Mutating a minibinder against a secreted Bacteroidota protein

This site on a secreted protein from Bacteroidota posed a mixed chemical problem. Its strands carried aromatic and other nonpolar side chains, while its loops were rich in both acids and bases. A binder had to cover the nonpolar surface and accommodate charges of either sign, without leaving buried polar groups unpaired.

Target sequence: MKKILLVCSLLCSILIFGQEKSGAKQFWENLQKQCGKSFEGEVKEGAANDTFRDKKLIMHIRNCDENTIRIPFFVGEDKSRTWVLSYKNDRIQLKHDHRHEDGSEDKVTQYGGTTSNSGSSTLQFFPADQQTCDLIPNAAANVWWITLDETSFTYNLRRIGSDRLFTVKFDITKTVPTPSAPWGWKD

Starting minibinder, 90 residues: GKKGKRKFSEEEKEKLLEEFKRLAEIYKKEFKEDYAYSGSDEEEIEEELEEFEELVEEYYEEFKEAVEGNNERKAKDIMREFKREFAGIF

Here is the predicted structure of the unmutated complex.
Amino acid sequence: MKKILLVCSLLCSILIFGQEKSGAKQFWENLQKQCGKSFEGEVKEGAANDTFRDKKLIMHIRNCDENTIRIPFFVGEDKSRTWVLSYKNDRIQLKHDHRHEDGSEDKVTQYGGTTSNSGSSTLQFFPADQQTCDLIPNAAANVWWITLDETSFTYNLRRIGSDRLFTVKFDITKTVPTPSAPWGWKD
Amino acid sequence: GKKGKRKFSEEEKEKLLEEFKRLAEIYKKEFKEDYAYSGSDEEEIEEELEEFEELVEEYYEEFKEAVEGNNERKAKDIMREFKREFAGIF
């Protein structure tokens, strides 16, 4: 009886543990399932920002491997932006890759942050990291976050201590034609 | 071949420089509001504004040089970097 109960308890623990995925891992796998697709977006917050106002907004989940997902974000004809997501040790890092039209790097590029915990399957938070603070002092209190559910992907930015919020929402239930490569794209 | 490249008219140059200045004033106002919201006092805000204005002036001089030199591609690149530094990451 004791030996049988102990074995049953261990087997149940192994089964439960073996099926359980962290929020970060589930988020990562769910995002990978969308690889190759392009979606149209709409600014939900911060529409007064001239950079994004009245622009056709498209994201393309262009490149996915086990530990990296690269997502060009097209703002009208501006093809300078790629979100670079990296998965390591149950954490996700977001970096912003920005290019000149000739493919060379912008001065302000490769900024972002890493999640401090596993988050959830639908929500990941990226506070600005030290490299970002050094590059862009005004961004030290920035927090990015990404949501992903069955119908939408959102990219969000807020400076803690400020009322201003930027949100773009992409409808992932409908694909759109894929734009040509972002500037400086290398396979 | 230079048929596909044109010089900015003096009117176009003036509009481009005024647009930069308009954005700079918007970003300055937003910067002051963010600092005041965080609990900073007027003296702290003025100290940070000096650094802000130095960086804006660096962008402006580069932009002005590109515009006056009819370098449309460089002017666009500088404007995009300027917006990213002061607005696009907020």
């Amino acid at each position: 009886m004791k030996k049988i109960l102990l074995v049953c308890s261990l087997l149940c623990s192994i089964l439960i543990f073996g099926q359980e995925k962290s929020g970060a891992k589930q988020f990562w796998e769910n995002l990978q399932k969308q690889c190759g697709k392009s979606f149209e977006g709409e600014v939900k917050e911060g529409a007064a920002n001239d950079t994004f106002r009245d622009k056709k907004l498209i994201m393309h989940i262009r490149n996915c491997d086990e530990n990296t997902i690269r997502i060009p974000f097209f703002v009208g004809e501006d093809k300078s932006r790629t979100w670079v997501l990296s998965y390591k040790n149950d954490r996700i890092q977001l970096k912003h890759d920005h290019r000149h039209e000739d493919g060379s790097e912008d001065k302000v590029t490769q900024y972002g942050g890493t999640t401090s915990n596993s988050g959830s399957s639908t929500l990941q938070f990226f506070p600005a990291d030290q490299q970002t603070c050094d590059l862009i002092p005004n961004a030290a209190a920035n927090v990015w976050w990404i949501t992903l559910d069955e119908t939408s992907f959102t990219y969000n930015l807020r400076r803690i201590g400020s009322d201003r919020l930027f949100t773009v929402k992409f409808d992932i239930t409908k694909t759109v034609p894929t734009p040509s490569a972002p500037w400086g794209w290398k396979d | 071949g230079k048929k596909g490249k044109r010089k900015f008219s003096e009117e176009e140059k003036e509009k481009l420089l005024e647009e930069f200045k308009r954005l700079a004033e918007i970003y300055k106002k937003e910067f002051k509001e963010d600092y005041a919201y965080s609990g900073s006092d007027e003296e702290e805000i003025e100290e940070e504004l000096e650094e802000f204005e130095e960086l804006v002036e660096e962008y402006y001089e580069e932009f002005k040089e590109a515009v006056e030199g009819n370098n449309e591609r460089k002017a666009k690149d500088i404007m995009r970097e300027f917006k990213r530094e002061f607005a696009g990451i907020f």

The binder met the target mainly through its first and third helices. Each round mutated the baseline, meaning the best design up to that point. All structures and changes in binding described here were computational predictions, not experimental observations.

Round 1 made E85→Q in helix 3, where the glutamate lay against target V108. Predicted affinity rose, and the variant became the baseline. Q85 kept that contact and hydrogen-bonded to the backbone of target L135. A neutral side chain probably suited this nonpolar patch better than a charge did.

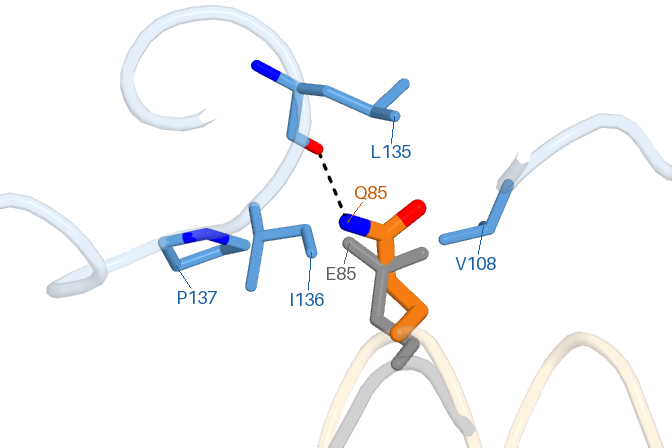
E85→Q beside target V108 and L135, with the old side chain in gray, the new one in orange and target residues in blue. Dashes in these pictures mark polar contacts in a single prediction; the text follows the consensus of the predictions, so the two can differ.

Round 2 tried D34→E + Y59→W + D77→E + E81→Y. D34 had formed salt bridges with target R159 and R164, Y59 had grazed the target, and D77 and E81 had hydrogen-bonded to the target loop spanning H100 to K107. Predicted affinity was far lower. No reliable bound structure emerged, so contacts could not explain the loss.

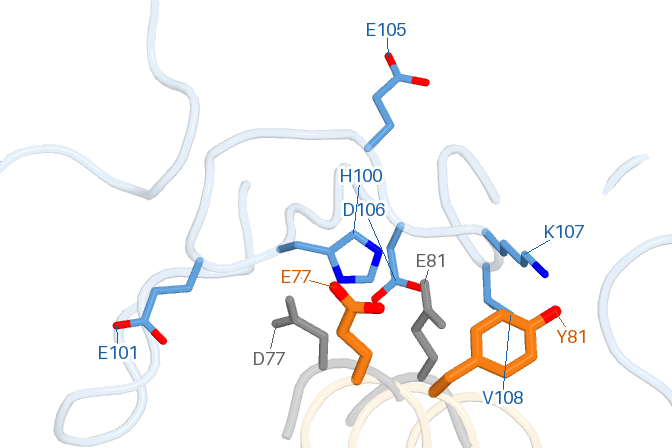
E81→Y and D77→E near target H100, E101 and K107.

Round 3 combined R80→S + K83→L + A87→Y. R80 had rested on target W183, K83 had brushed target T51, and A87 had no stable partner. This was a far poorer predicted binder. S80 and L83 made no lasting contact, Y87 only skimmed target A47 to N49, and binder E62 and E81 lost their bonds to target K107. The damage apparently spread beyond the mutated positions.

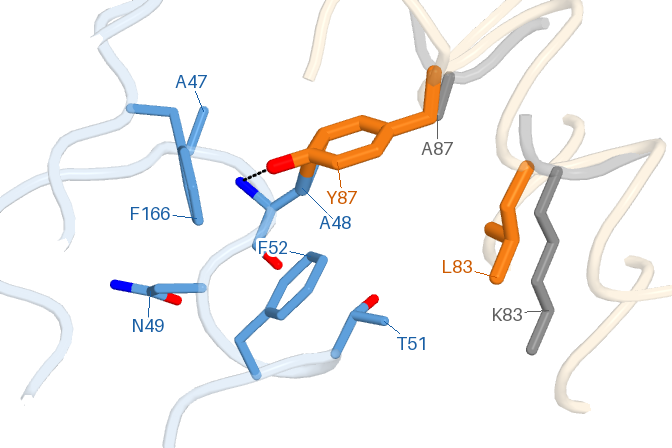
A87→Y and K83→L with target A47, N49 and T51.

Round 4 introduced Y37→R + A87→G + I89→P + F90→V. Y37 had touched target G161. In the binder's tail, A87 was free, I89 met target L157 and R164, and F90 met target N49 and F166. The predicted effect was positive, and all four mutations were kept. R37 hydrogen-bonded to the backbone of target G161. P89 settled against target Y111, N142, W144 and L157, and V90 against target F52, L157 and F166. The tail's backbone now bonded to target R81, Y111 and W144, suggesting that smaller residues let it sit closer to the strands.

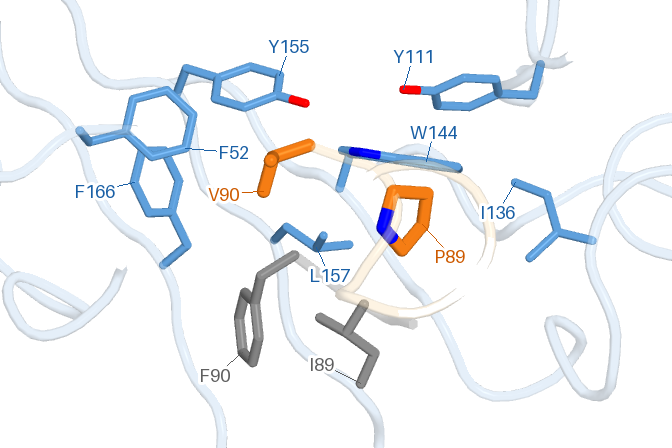
F90→V and I89→P among target F52, Y111, W144 and F166, with the old binder laid onto the new pose.

Round 5 tested Y35→E + E62→R + R80→M + Q85→I. The old residues had contacted target N138, K107, W183 and V108, respectively. Predicted affinity was about the same, and the baseline stood. E35 lost contact, R62 faced the like charge of target K107, M80 touched target T51, and I85 packed without hydrogen-bonding to target L135. A new salt bridge from binder R37 to target D163 may have offset the losses.

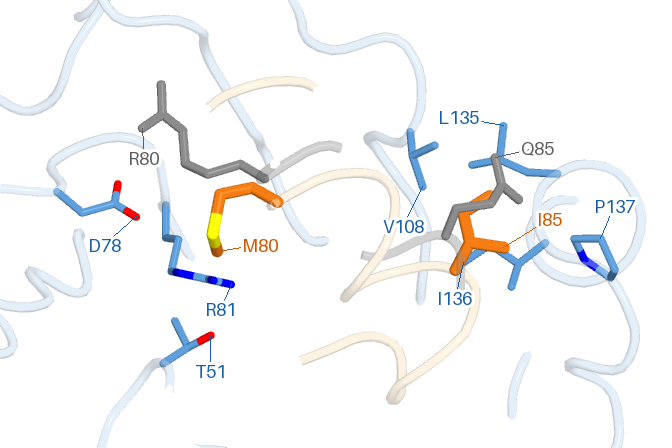
Q85→I and R80→M near target T51, V108 and P137.

Round 6 made E62→I + D77→E + E81→H. E62 had paired with target K107, while D77 and E81 lay against target H100. Predicted affinity fell. I62 had no partner, E77 approached the negative charge of target D106, and H81 hydrogen-bonded to that aspartate. Giving up the hold on target H100 and K107 was a plausible cause.

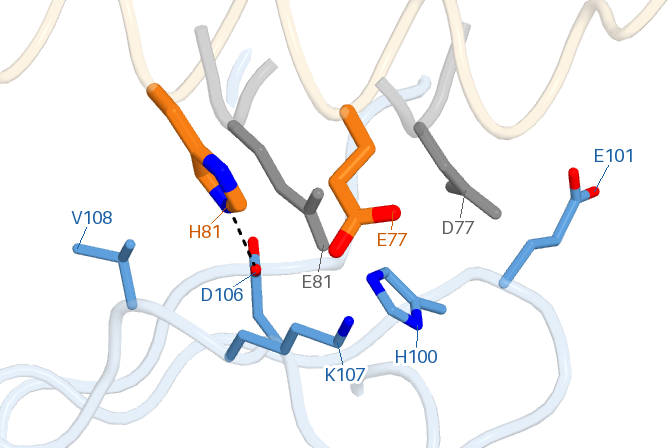
E81→H and D77→E beside target H100, D106 and K107.

In round 7, D34→A + R80→E + E81→F replaced residues that had engaged the target's R159 and R164 pair, W183 and H100 loop, respectively. The predicted effect was strongly negative. The binder shifted, A34 and E80 found no partners, and F81 lay on target V108. Removing two acidic anchors together may have loosened the pose.

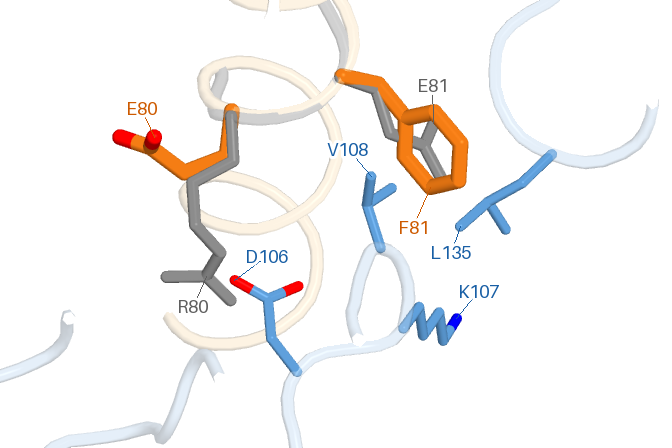
E81→F and R80→E near target D106, K107 and V108, with the old binder laid onto the new pose.

Round 8 brought D34→Y + R84→M + Q85→F + P89→I. D34 had bridged the two target arginines, R84 had bonded to target H98 and D106, Q85 to target L135, and the P89 backbone to target W144. Predicted affinity fell sharply. M84, F85 and I89 still packed against the target and Y34 hardly reached it, but all those polar links were gone. Nonpolar contact seemingly could not replace them.

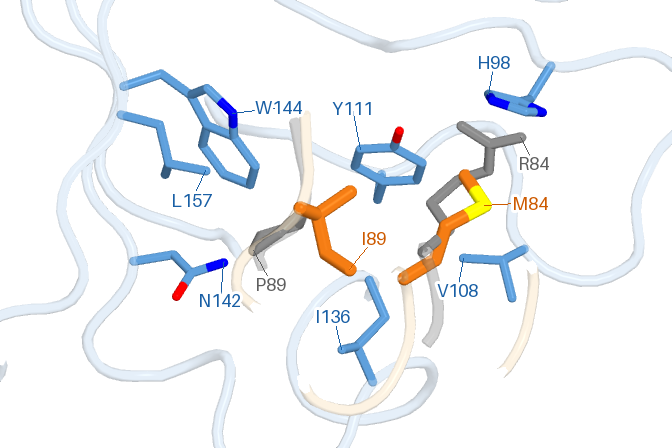
P89→I and R84→M among target H98, Y111 and W144.

Round 9 tried R73→V + K76→R + P89→Q. R73 had touched target E101, K76 had been free, and P89 had sat by target Y111 and W144. The result was a better predicted binder and became the baseline. V73 stayed against target E101, which gained salt bridges from binder R76 and R80. Q89 kept the backbone bond to target W144 and added hydrogen bonds to target N142 and R159. Either new polar network could have supplied the gain.

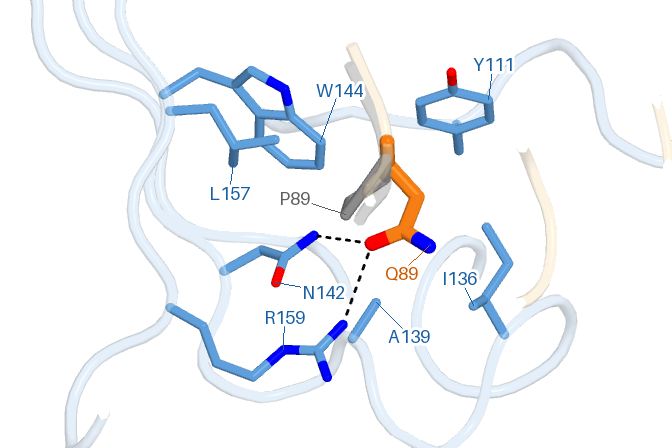
P89→Q with target Y111, N142, W144 and R159.

Round 10 combined E30→D + E33→K + R80→K + R84→K. E30 and E33 had lain near target R164, R80 had paired with target E101, and R84 had bonded to target H98. Predicted affinity was lower. D30 and K84 gained salt bridges to target R164 and D106, respectively, but K33 put a positive charge beside that arginine. This repulsion, with the loss of bridges from binder positions 80 and 22, probably outweighed the gains.

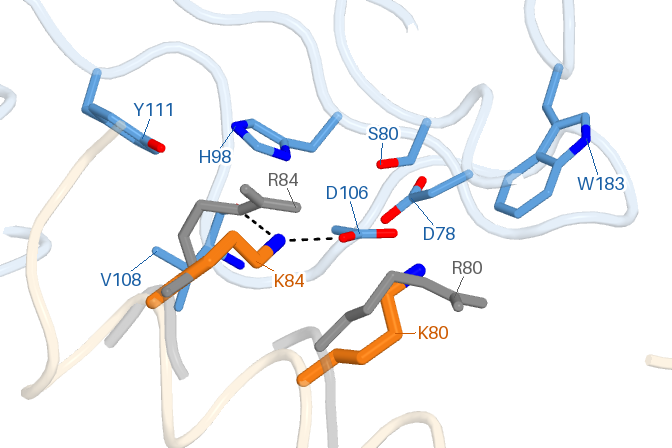
R84→K and R80→K near target H98, D106 and W183.

Round 11 tested D34→E + E62→Y + V90→E. D34 and E62 had held their salt bridges, and V90 had nestled among target F52, Y155 and F166. The variant was a much poorer predicted binder. The pose moved, taking E34 over to target H100 and leaving Y62 and E90 without contacts. The aromatic pocket was probably a costly place for a carboxylate, although that mutation was not tested alone.

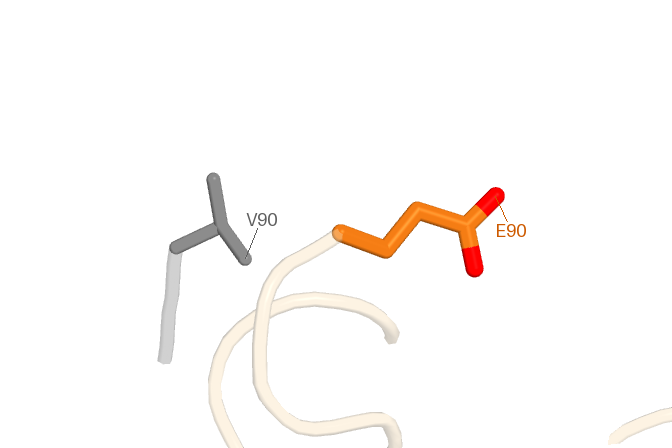
V90→E, with the old binder laid onto the new pose and no target residue near enough to draw.

Round 12 made R22→N + R80→K + Q89→N. R22 and R80 had paired with target D50 and E101, and Q89 had bonded to target N142 and R159. Predicted affinity fell steeply. N89 preserved those hydrogen bonds, but N22 lost contact and K80 switched to target D78. The two arginine replacements therefore seemed the likelier cause.

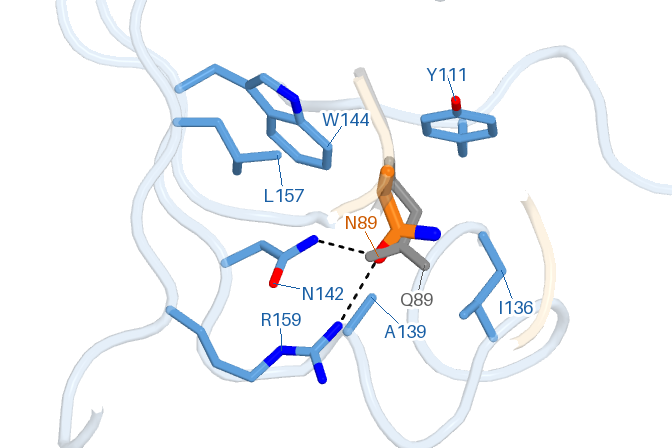
Q89→N among target Y111, N142, W144 and R159.

Round 13 was the single mutation R84→M. The arginine had hydrogen-bonded to target H98 and touched target V108 and Y111, close to the positive target R81. Predicted affinity was essentially unchanged, so the baseline stayed. M84 retained packing on target H98 and V108. Either the hydrogen bond was worth little, or relief from charge repulsion balanced its loss.

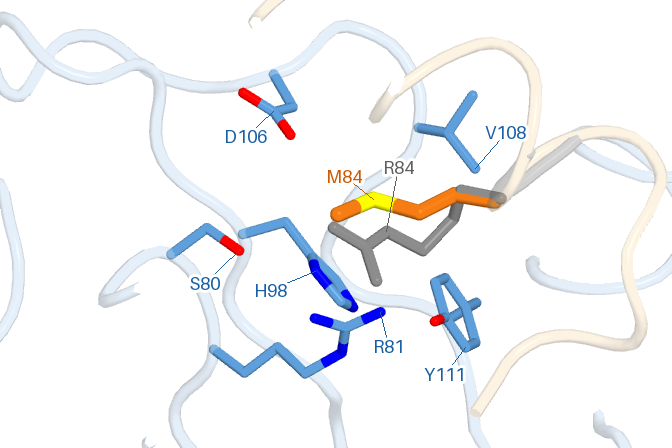
R84→M beside target R81, H98 and V108.

Round 14 introduced D77→N + R84→T + Q85→M. D77 had bonded to the backbone of target E101, and R84 and Q85 had both touched target V108. The predicted effect was roughly neutral, and nothing was carried forward. N77 lay on target H100, T84 on target V108 and Y111, and M85 on target V108 and I136. Packing without hydrogen bonds appeared sufficient at these positions.

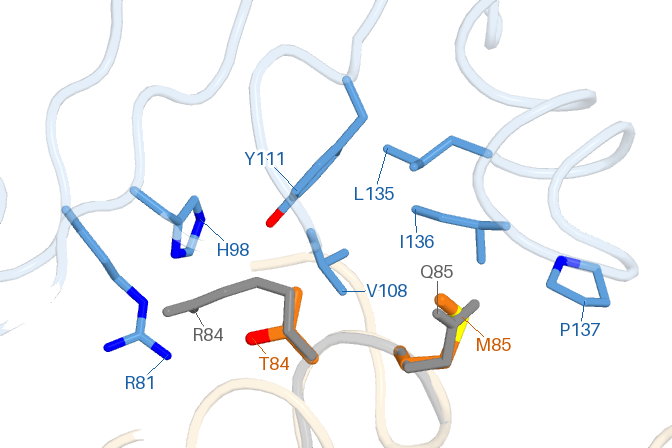
R84→T and Q85→M with target V108, Y111 and I136.

Round 15 tried F31→Q + D77→N + E81→D. F31 had just reached target N138, while D77 and E81 held the target's H100 loop. Predicted affinity came out lower. Q31 gained a hydrogen bond to target N138 and N77 still touched target H100, but D81 no longer reached that histidine. Since N77 had been tolerated in round 14, the shortened acid was a reasonable suspect.

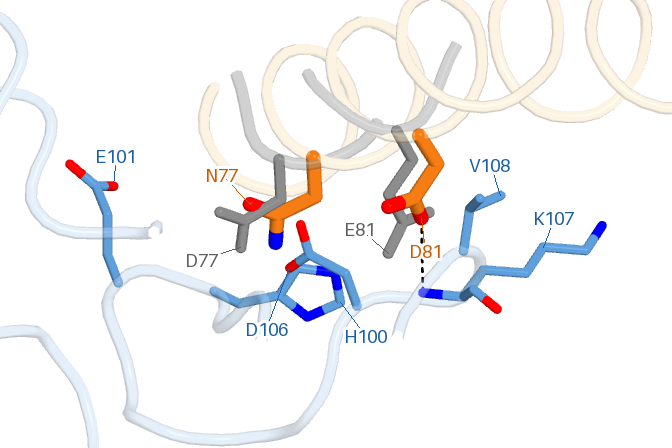
E81→D and D77→N near target H100, E101 and K107.

Round 16 combined R76→K + R80→W + R84→Y. R76 and R80 had shared target E101, and R84 had bonded to target H98. The predicted effect was large and negative. K76 lost contact, W80 lay on target S80 and W183, and Y84 bonded to target R81 and H98. The aromatic contacts apparently did not repay the loss of both salt bridges.

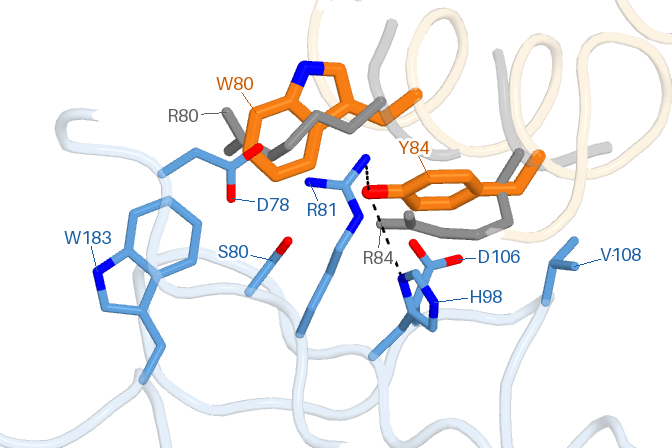
R84→Y and R80→W among target R81, H98 and W183.

Round 17 made E18→D + K29→A + S38→A + E47→K, all at positions without a stable target contact. Predicted affinity barely moved, and the baseline was retained. The new residues also stayed clear of the target, which probably explained the lack of effect.

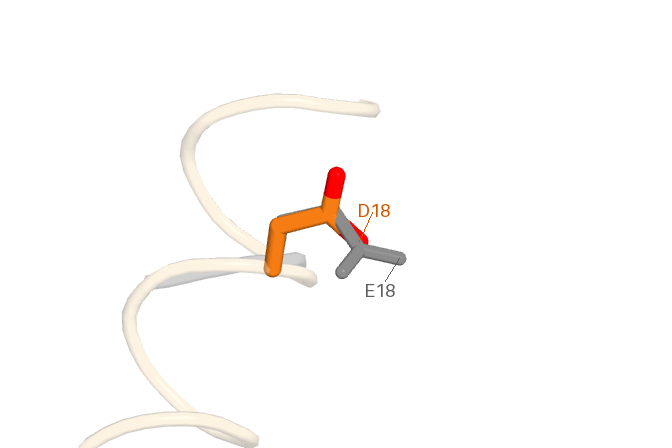
E18→D, with no target residue near enough to draw.

The best design overall came from round 9 and was a far better predicted binder than the start, with a confidently modelled interface. It carried Y37→R + R73→V + K76→R + E85→Q + A87→G + I89→Q + F90→V.

Final sequence: GKKGKRKFSEEEKEKLLEEFKRLAEIYKKEFKEDYARSGSDEEEIEEELEEFEELVEEYYEEFKEAVEGNNEVKARDIMREFKRQFGGQV

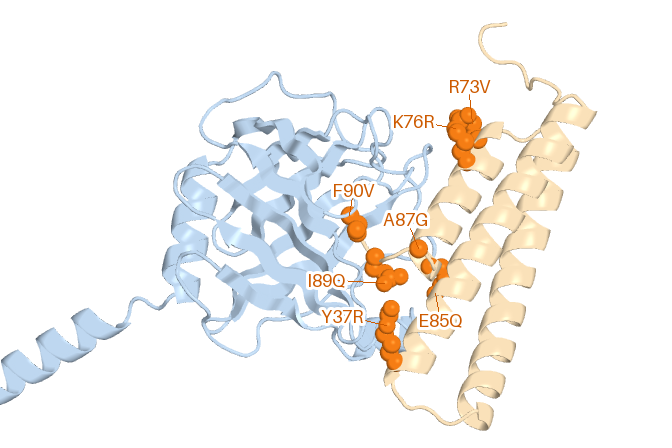
The final complex, with the target in pale blue, the binder in pale orange and side chains that differ from the start as orange spheres.

The predictions favored a binder tail whose backbone bonded to target R81, Y111 and W144, with a small nonpolar residue at 90 in the aromatic pocket and glutamine at 89 reaching target N142 and R159. Around it they favored aspartate at 34 for target R159 and R164, glutamate at 81 for target H100 and the K107 backbone, arginines at 76 and 80 for target E101, and arginine at 22 for target D50. These preferences were inferred from combined mutations. Only the gain at binder position 85 was isolated, and several uncharged side chains appeared acceptable there.

Binder position 84 tolerated methionine or threonine, and 77 tolerated asparagine. The predictions argued against a charge at 90, against trading salt bridges for aromatic bulk, and against replacing binder D34 or E81. Every variant that altered either acid, even by one methylene group, had lower predicted affinity.